# Nanobody swaps at the helix and strand of HypA

A lone tryptophan sits on a strand near the end of the target, the bacterial hydrogenase nickel incorporation protein HypA. That strand and a neighbouring helix, rich in lysine and glutamate, form the site for a nanobody.

Target sequence: MHDLHEADKILKVVLAKAEENNLKQVDQIEIKLGQIEEHGEIINPDNLAFNIRNLAKGTIAADAEINIVEIGGDIWELVSIEGI

Starting nanobody: QVQLVETGGGLVQPGGSLRLSCTASGFKFRISDMNWVRQAPGKGLEWLSGILFIEGETYYVDSVKGRFTISRDNAKNTLYLQMNSLQPDDTAVYFCARDAILSSRPFGDFDYWGQGTQVTVSS

Structure prediction before any mutation:
């Protein structure tokens, strides 16, 4: 899977932010995704969401809705998380 | 109350070294992306370096790469900047700053700033 490295980083950031906000469950994740290259290919938003979802199994983010908005630049941003 | 307090500035001769420290309180330092920014006399702000929460990845502007080293000690809630081979052009007030959001690189939108520490490089 080509996008696992960035997906792993994003999930770690999500879980750290959930801990900071004392969330017991993450229901929504909002990400802005630029043109990030991994293994010579630009990361596809659908593949990124798929990989985050698979990595999130067994965590408080396992059932989160993942919304990705494409932006310019070679960066991703964690815009927000929501949950209880 | 959030506080960032820089220390370690001073007067140094060209070619010299200084180590700046930034002690944080009032937020979870470990899960923050932290940065050093400077402002030379009569000039705007210049981002110098950042260190991410994720894997402690570090980033530098080209003009300081190889001379400055950013690091952090999460147990002490302290950010560091080791500055070597200082030149007169490095004279500035140096600030530490926290990124407002977490991202894949230093984001560059800072929500908390220190008061700054003066560095003067002069013969």
């Amino acid at each position: 899977m080509h996008d696992l490295h960035e997906a792993d980083k994003i999930l770690k950031v999500v879980l750290a932010k959930a801990e900071e906000n004392n969330l017991k469950q993450v229901d929504q994740i909002e990400i802005k995704l630029g043109q990030i290259e991994e293994h010579g290919e630009i990361i596809n938003p659908d593949n990124l969401a798929f990989n985050i979802r698979n990595l999130a199994k067994g965590t408080i983010a396992a059932d989160a809705e993942i919304n990705i908005v494409e932006i310019g630049g070679d960066i991703w941003e964690l815009v927000s998380i929501e949950g209880i | 109350q959030v506080q960032l307090v820089e220390t370690g500035g001073g007067l140094v001769q060209p070619g010299g070294s200084l180590r700046l420290s930034c002690t944080a309180s009032g937020f979870k330092f470990r899960i923050s992306d932290m940065n050093w920014v400077r402002q030379a006399p009569g000039k705007g702000l210049e981002w110098l370096s950042g260190i991410l929460f994720i894997e402690g990845e570090t980033y530098y502007v080209d003009s300081v790469k190889g001379r400055f080293t950013i690091s952090r000690d999460n147990a002490k809630n302290t950010l560091y900047l080791q500055m070597n081979s200082l030149q007169p052009d490095d004279t500035a007030v140096y600030f530490c700053a926290r990124d407002a959001i977490l991202s894949s690189r230093p984001f560059g939108d800072f929500d908390y700033w220190g008061q700054g520490t003066q560095v003067t490089v002069s013969s």

Every structure and outcome here is a computed view of the interface, with nothing measured in a lab. Numbering is sequential along each chain and follows no antibody scheme. All swaps are in the binder, and each variant is compared with the parent sequence, the best design up to that point.

At the start, the binder's CDR1 and CDR2 loops face the helix, while CDR3 runs along the strand, forming backbone hydrogen bonds with target Trp76 and Leu78.

## Tyrosine in place of Phe107

Does tyrosine in place of Phe107 strengthen the binder's predicted hold?

No, predicted binding gets weaker. In CDR3, Phe107 rests against target Glu77. Tyrosine adds only a hydroxyl, which may be awkward to accommodate, but the variant's placement is too uncertain to show a cause.

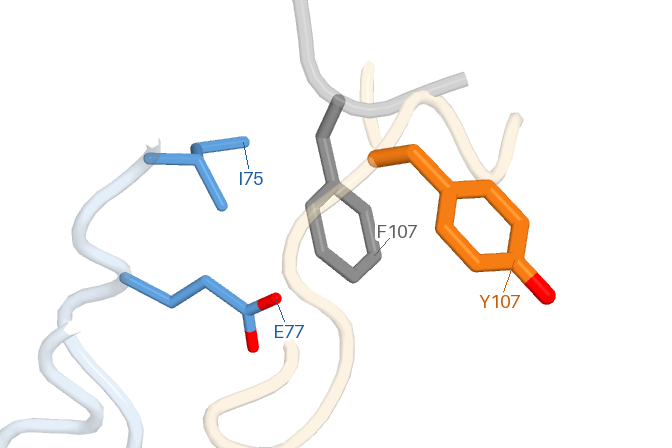
Tyrosine in place of Phe107, overlaid on the parent's pose near target Ile75 and Glu77, with the old side chain gray, the new one orange and target residues blue. These views use one predicted model apiece and draw its polar contacts as dashes; a bond that most other predictions lack is treated as absent in the text.

## Tryptophan in place of Glu55, leucine in place of Ser103

Should tryptophan in place of Glu55, paired with leucine in place of Ser103, be avoided?

Yes, modelled binding drops sharply. Glu55 in CDR2 grazes target His5, Lys9 and Lys12, while Ser103 in CDR3 lies against target Ile75 and Glu77. The variant has no reliable placement. Both swaps trade a polar side chain for hydrophobic bulk, and either could be responsible.

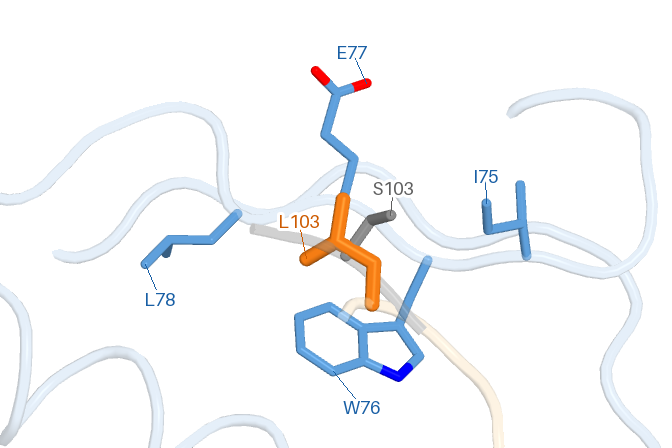
Leucine in place of Ser103, with target Ile75, Trp76, Glu77 and Leu78.

## Methionine in place of Ile54, leucine in place of Ser103

Assume methionine in place of Ile54 and leucine in place of Ser103. Is binding predicted to drop?

Yes, it is predicted to drop steeply. Ile54 in CDR2 nestles against target Lys9, Lys12 and Val13, and neither new side chain can be located with confidence. Leu103 recurs in a poor result, which casts suspicion on it, although the flexible methionine may also contribute.

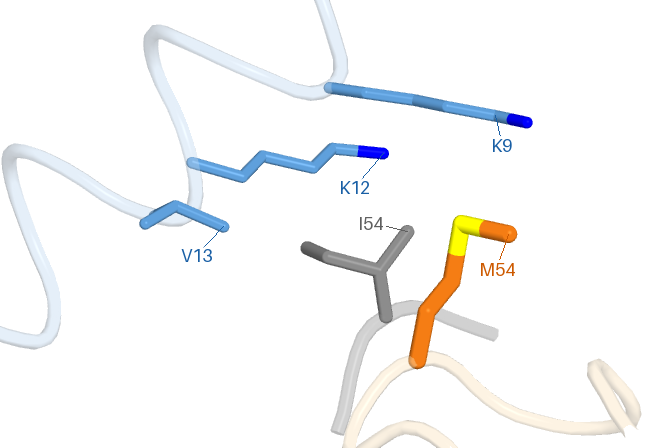
Methionine in place of Ile54, overlaid on the parent's pose beside target Lys9, Lys12 and Val13.

## Threonine in place of Arg98

Would threonine in place of Arg98 be preferred for engaging the target?

No, the parent sequence is predicted to bind far better. Arg98, at the base of CDR3, only brushes target Glu20, and the variant yields no dependable structure of the complex. So light a contact hardly explains the loss. Arginine may offer charge attraction or support the loop.

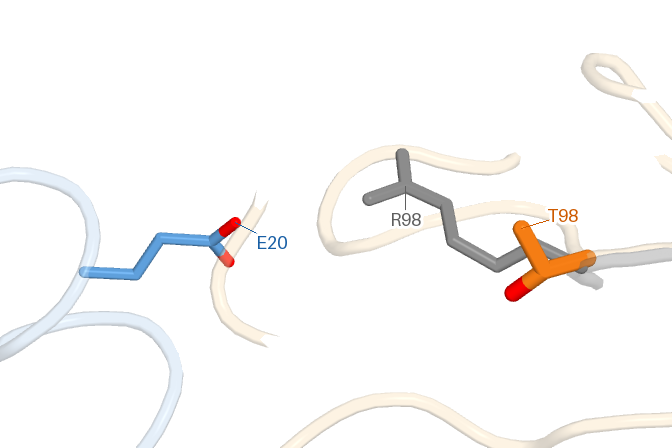
Threonine in place of Arg98, overlaid on the parent's pose near target Glu20.

## Lysine in place of Arg105, asparagine in place of Phe107

Do lysine in place of Arg105 and asparagine in place of Phe107 leave the target more firmly bound?

No, much less firmly in the prediction. Arg105 forms a salt bridge with target Asp74, and Phe107 meets target Glu77. The new contacts are uncertain. Lysine keeps the charge without arginine's broad hydrogen-bonding tip, and asparagine gives up the ring, so either loss could matter.

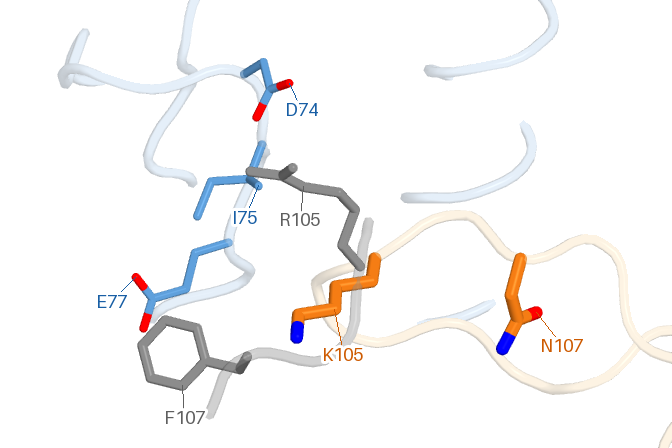
Lysine in place of Arg105 and asparagine in place of Phe107, with target Asp74, Ile75 and Glu77.

## Asparagine in place of Gly56

Claim: with asparagine in place of Gly56, the variant and the parent sequence bind about equally. True or false?

True, their computed binding is about equal. Neither residue keeps a lasting contact with the target from this spot in CDR2, which probably explains the tolerance. The parent sequence stays unchanged.

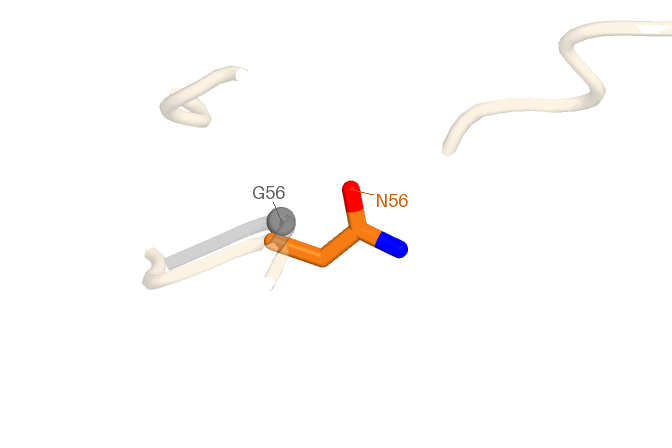
Asparagine in place of Gly56, with no target residue near enough to draw.

## Tyrosine in place of Leu102

Does tyrosine in place of Leu102 strengthen the binder's predicted hold?

Yes, predicted binding strengthens greatly, and the swap is carried forward. Like leucine, this CDR3 tyrosine lies against target Val13 and Lys17 and forms a backbone hydrogen bond with Leu78. A ring with a polar tip may better suit a patch that mixes hydrocarbon and charge.

Elsewhere, binder Lys28 moves from target Glu20 into a salt bridge with Glu19, and binder Glu55 gains a hydrogen bond to target His5. Binder Phe53 loses touch with target Val13.

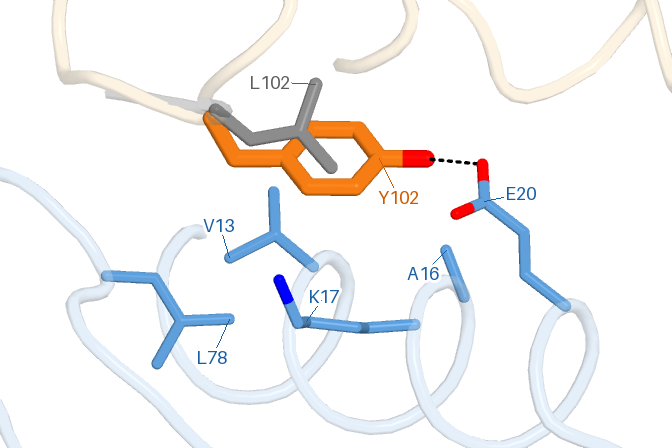
Tyrosine in place of Leu102, with target Val13, Ala16, Lys17, Glu20 and Leu78.

## Glutamate in place of Phe107

Should glutamate in place of Phe107 be avoided?

Yes, modelled binding falls sharply. The swap puts an acid where the ring meets target Glu77, so repulsion is plausible, though the variant cannot be placed reliably. Since tyrosine also fares poorly, the position seems to favor a nonpolar ring.

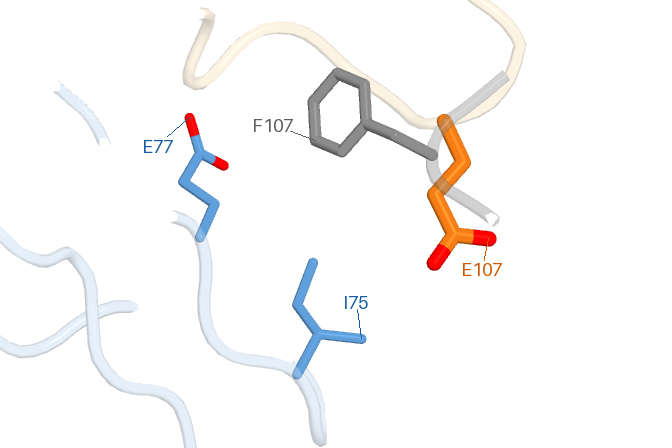
Glutamate in place of Phe107, overlaid on the parent's pose beside target Ile75 and Glu77.

## Leucine in place of Ile101, phenylalanine in place of Tyr102

Assume leucine in place of Ile101 and phenylalanine in place of Tyr102. Is binding predicted to drop?

Yes, the predicted drop is large. Ile101 skims target Glu77 and Leu78, whereas Leu101 makes no consistent contact. Phe102 keeps tyrosine's contacts, but binder Lys28 loses its salt bridge to target Glu19, and binder Glu55 its bond to target His5. The missing hydroxyl or the altered branching at 101 might shift the binder.

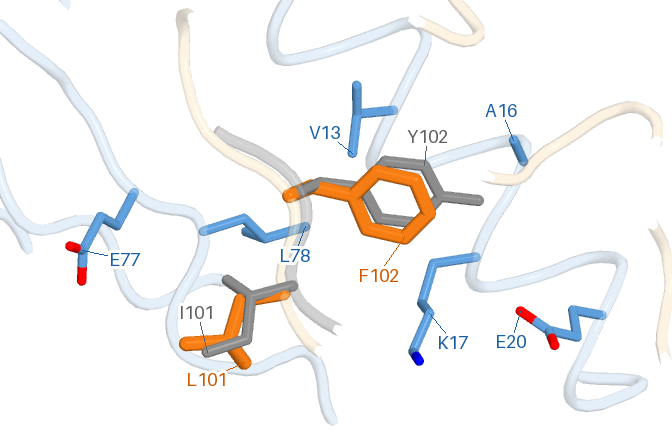
Leucine in place of Ile101 and phenylalanine in place of Tyr102, with target Val13, Lys17, Glu20, Glu77 and Leu78.

## Leucine in place of Glu55, glutamine in place of Glu57

Do leucine in place of Glu55 and glutamine in place of Glu57 leave the target more firmly bound?

No, the predicted hold is less firm. Leu55 cannot keep the hydrogen bond to target His5, and Gln57 reduces a salt bridge with target Lys9 to a glancing touch. Removing both acids probably weakens attraction to this part of the helix, despite a new contact between binder Phe107 and target Ile75.

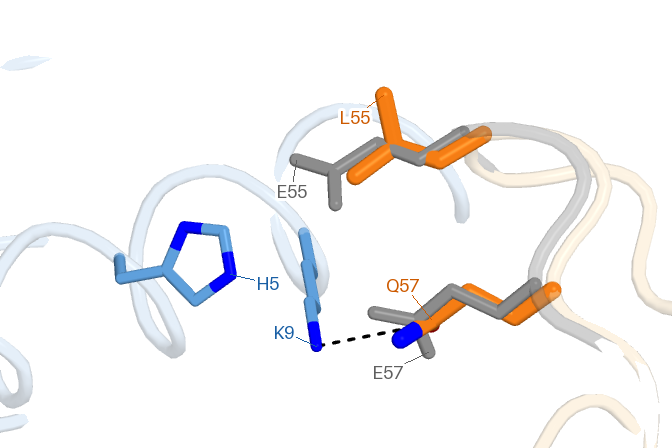
Leucine in place of Glu55 and glutamine in place of Glu57, with target His5 and Lys9.

## Valine in place of Ile54

Would valine in place of Ile54 be preferred for engaging the target?

Yes, the variant is predicted to bind better and becomes the parent sequence. Valine stays against target Lys9 and Lys12 but no longer reaches Val13, while binder Glu55 settles against target His5. The smaller branched side chain may let CDR2 sit more comfortably on the helix.

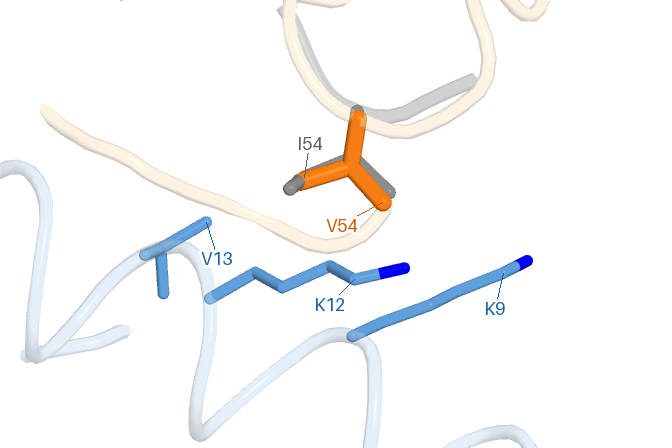
Valine in place of Ile54, with target Lys9, Lys12 and Val13.

## Glycine in place of Arg105

Claim: with glycine in place of Arg105, the variant and the parent sequence bind about equally. True or false?

False, the variant's computed binding is far worse. Arg105 pairs with target Asp74 and leans on Ile75. Glycine has no side chain for either role and may also loosen CDR3, though no trustworthy placement emerges to confirm this.

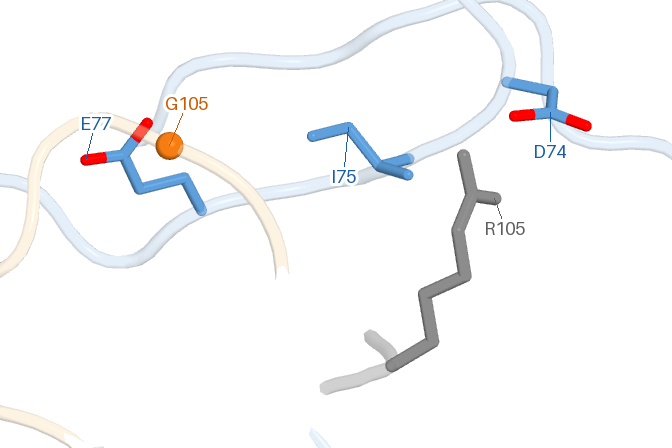
Glycine in place of Arg105, overlaid on the parent's pose near target Asp74, Ile75 and Glu77.

## Asparagine in place of Gly56, serine in place of Asp99

Do asparagine in place of Gly56 and serine in place of Asp99 strengthen the binder's predicted hold?

Yes, predicted binding strengthens, and both swaps are kept. Neither position touches the target consistently before or after, so the contacts explain little, although binder Phe53 regains target Val13. Asn56 alone is neutral in an earlier parent, which hints at an effect of Ser99 on CDR3, but that swap is not tested separately.

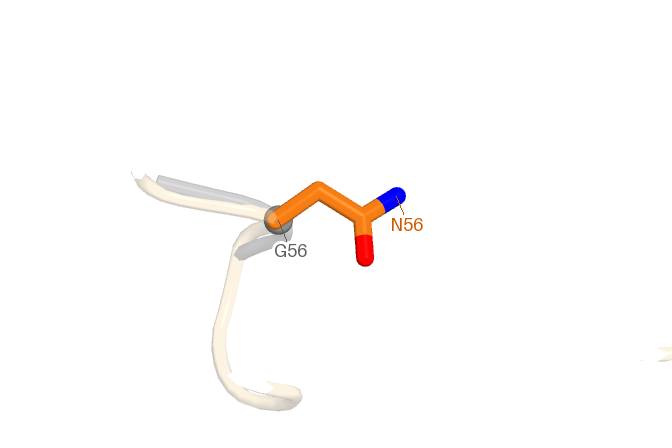
Asparagine in place of Gly56, with no target residue within drawing range.

## Asparagine in place of Arg105

Should asparagine in place of Arg105 be avoided?

Yes, modelled binding drops heavily. Short, neutral asparagine loses the salt bridge to target Asp74 and only grazes Ile75. Binder Ile31 also parts from target Glu19, and binder Glu55 loses its bond to target His5. As with glycine, arginine's reach and charge appear to be missed.

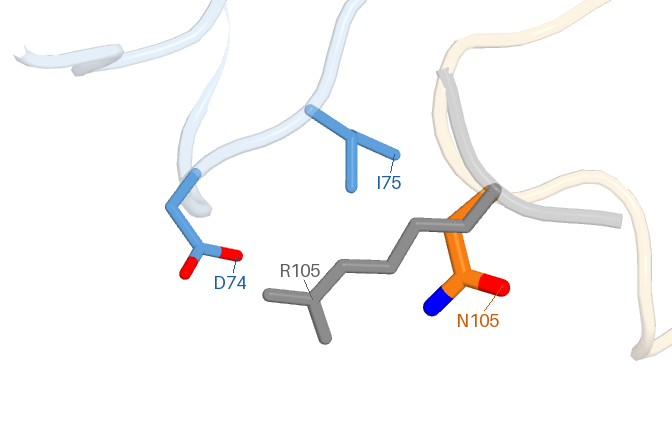
Asparagine in place of Arg105, with target Asp74 and Ile75.

## Tyrosine in place of Ser104

Assume tyrosine in place of Ser104. Is binding predicted to drop?

Yes, it is predicted to drop. Tyrosine keeps the backbone pairing with target Trp76 and spreads onto Glu6, Ile36, Asp74 and Ile75. However, the side-chain hydrogen bonds from binder Ser104 and Ser103 to the Trp76 backbone disappear, and binder Arg105 lifts off target Ile75. Those interactions seem worth more than the broader contact.

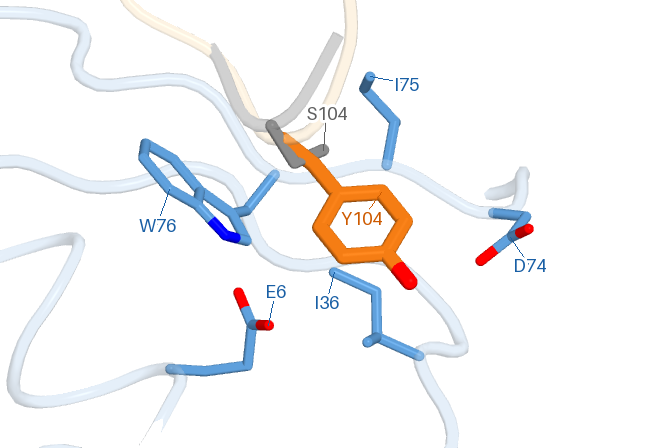
Tyrosine in place of Ser104, with target Glu6, Ile36, Asp74, Ile75 and Trp76.

## Glutamine in place of Val54

Would glutamine in place of Val54 be preferred for engaging the target?

No, the parent sequence is expected to bind better. Glutamine still meets target Lys9 and Lys12 and adds a hydrogen bond to the Lys9 backbone. Binder Glu55 escapes the like charge of target Asp8 but loses its bond to His5. The longer, polar side chain may displace the loop.

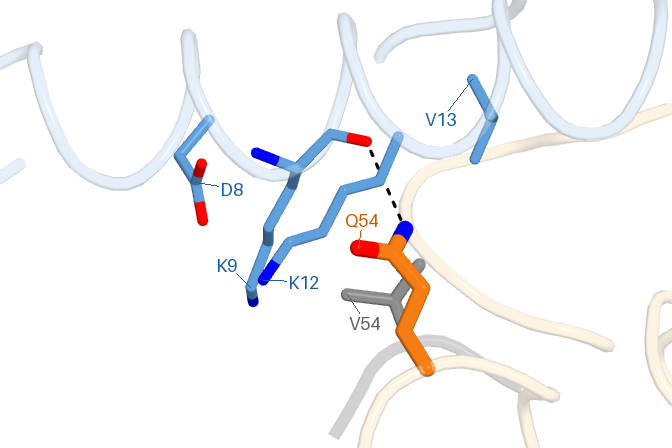
Glutamine in place of Val54, with target Asp8, Lys9, Lys12 and Val13.

## Tryptophan in place of Arg98, leucine in place of Ser103

Do tryptophan in place of Arg98 and leucine in place of Ser103 leave the target more firmly bound?

No, far less firmly as modelled. In this parent sequence, Arg98 forms a salt bridge with target Glu20, and Ser103 bonds to the backbone of target Trp76. Both links vanish: Trp98 finds no stable partner, and Leu103 rests on target Glu77. Either loss may outweigh gains elsewhere, including a salt bridge from binder Glu55 to target Lys12.

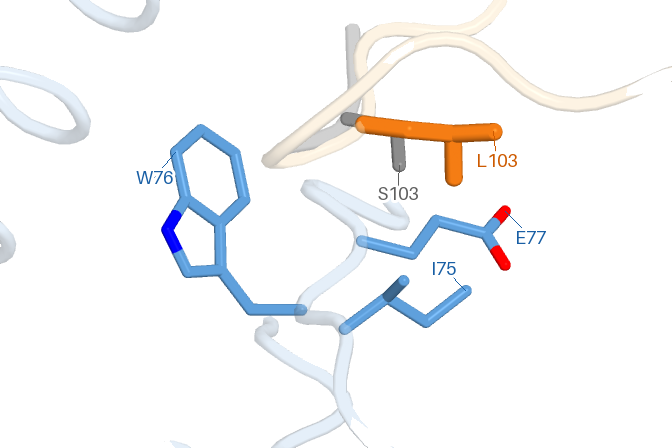
Leucine in place of Ser103, with target Ile75, Trp76 and Glu77.

## Arginine in place of Glu55, leucine in place of Arg98

Claim: with arginine in place of Glu55 and leucine in place of Arg98, the variant and the parent sequence bind about equally. True or false?

False, predicted binding is far worse. Arg55 could in principle relieve repulsion from target Asp8, but it replaces the partner of target His5, and Leu98 cannot form a salt bridge with target Glu20. The variant's position is unresolved, and the two effects cannot be separated.

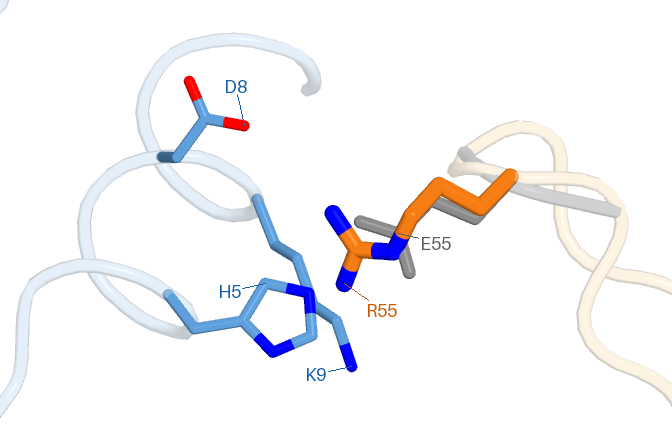
Arginine in place of Glu55, overlaid on the parent's pose near target His5, Asp8 and Lys9.

## The resulting design

The best design carries valine in place of Ile54, asparagine in place of Gly56, serine in place of Asp99 and tyrosine in place of Leu102. Its interface is modelled with confidence, and it is predicted to bind far better than the start.

Final sequence: QVQLVETGGGLVQPGGSLRLSCTASGFKFRISDMNWVRQAPGKGLEWLSGILFVENETYYVDSVKGRFTISRDNAKNTLYLQMNSLQPDDTAVYFCARSAIYSSRPFGDFDYWGQGTQVTVSS

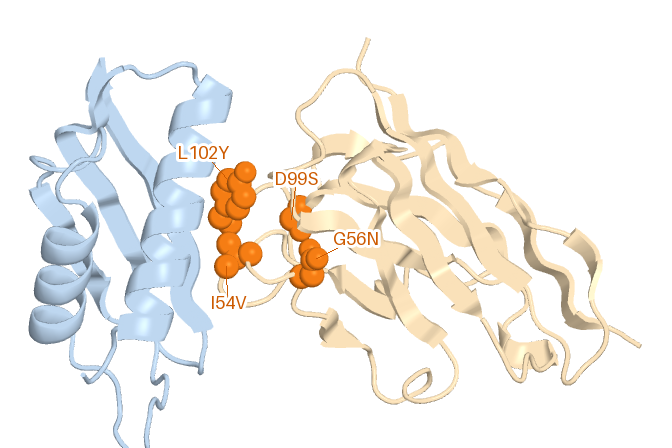
The whole final complex, with the target pale blue, the binder pale orange and side chains that differ from the start as orange spheres.

## What does HypA want from a binder?

Along the strand, the predictions favor a CDR3 whose backbone pairs with target Trp76 and Leu78. Small hydroxyl side chains at binder positions 103 and 104 add hydrogen bonds, Arg105 reaches target Asp74, and phenylalanine is preferred at 107. Binder Tyr102, the swap with the largest predicted gain, links strand to helix, covering target Val13 and Lys17 and, in the final model, hydrogen bonding to Glu20.

Along the helix, they favor complementary polar groups around a hydrophobic centre. Binder Glu55 and Glu57 meet target His5 and Lys9, while binder Lys28, Arg30 and Arg98 face target Glu19 and Glu20. Between them lie the binder's Ile31, Phe53 and compact Val54.

They argue against replacing binder Arg98 or Arg105, removing both CDR2 acids, adding polarity at 107, or putting longer or bulkier side chains at 54, 103 or 104, although the evidence at 103 comes only from paired swaps.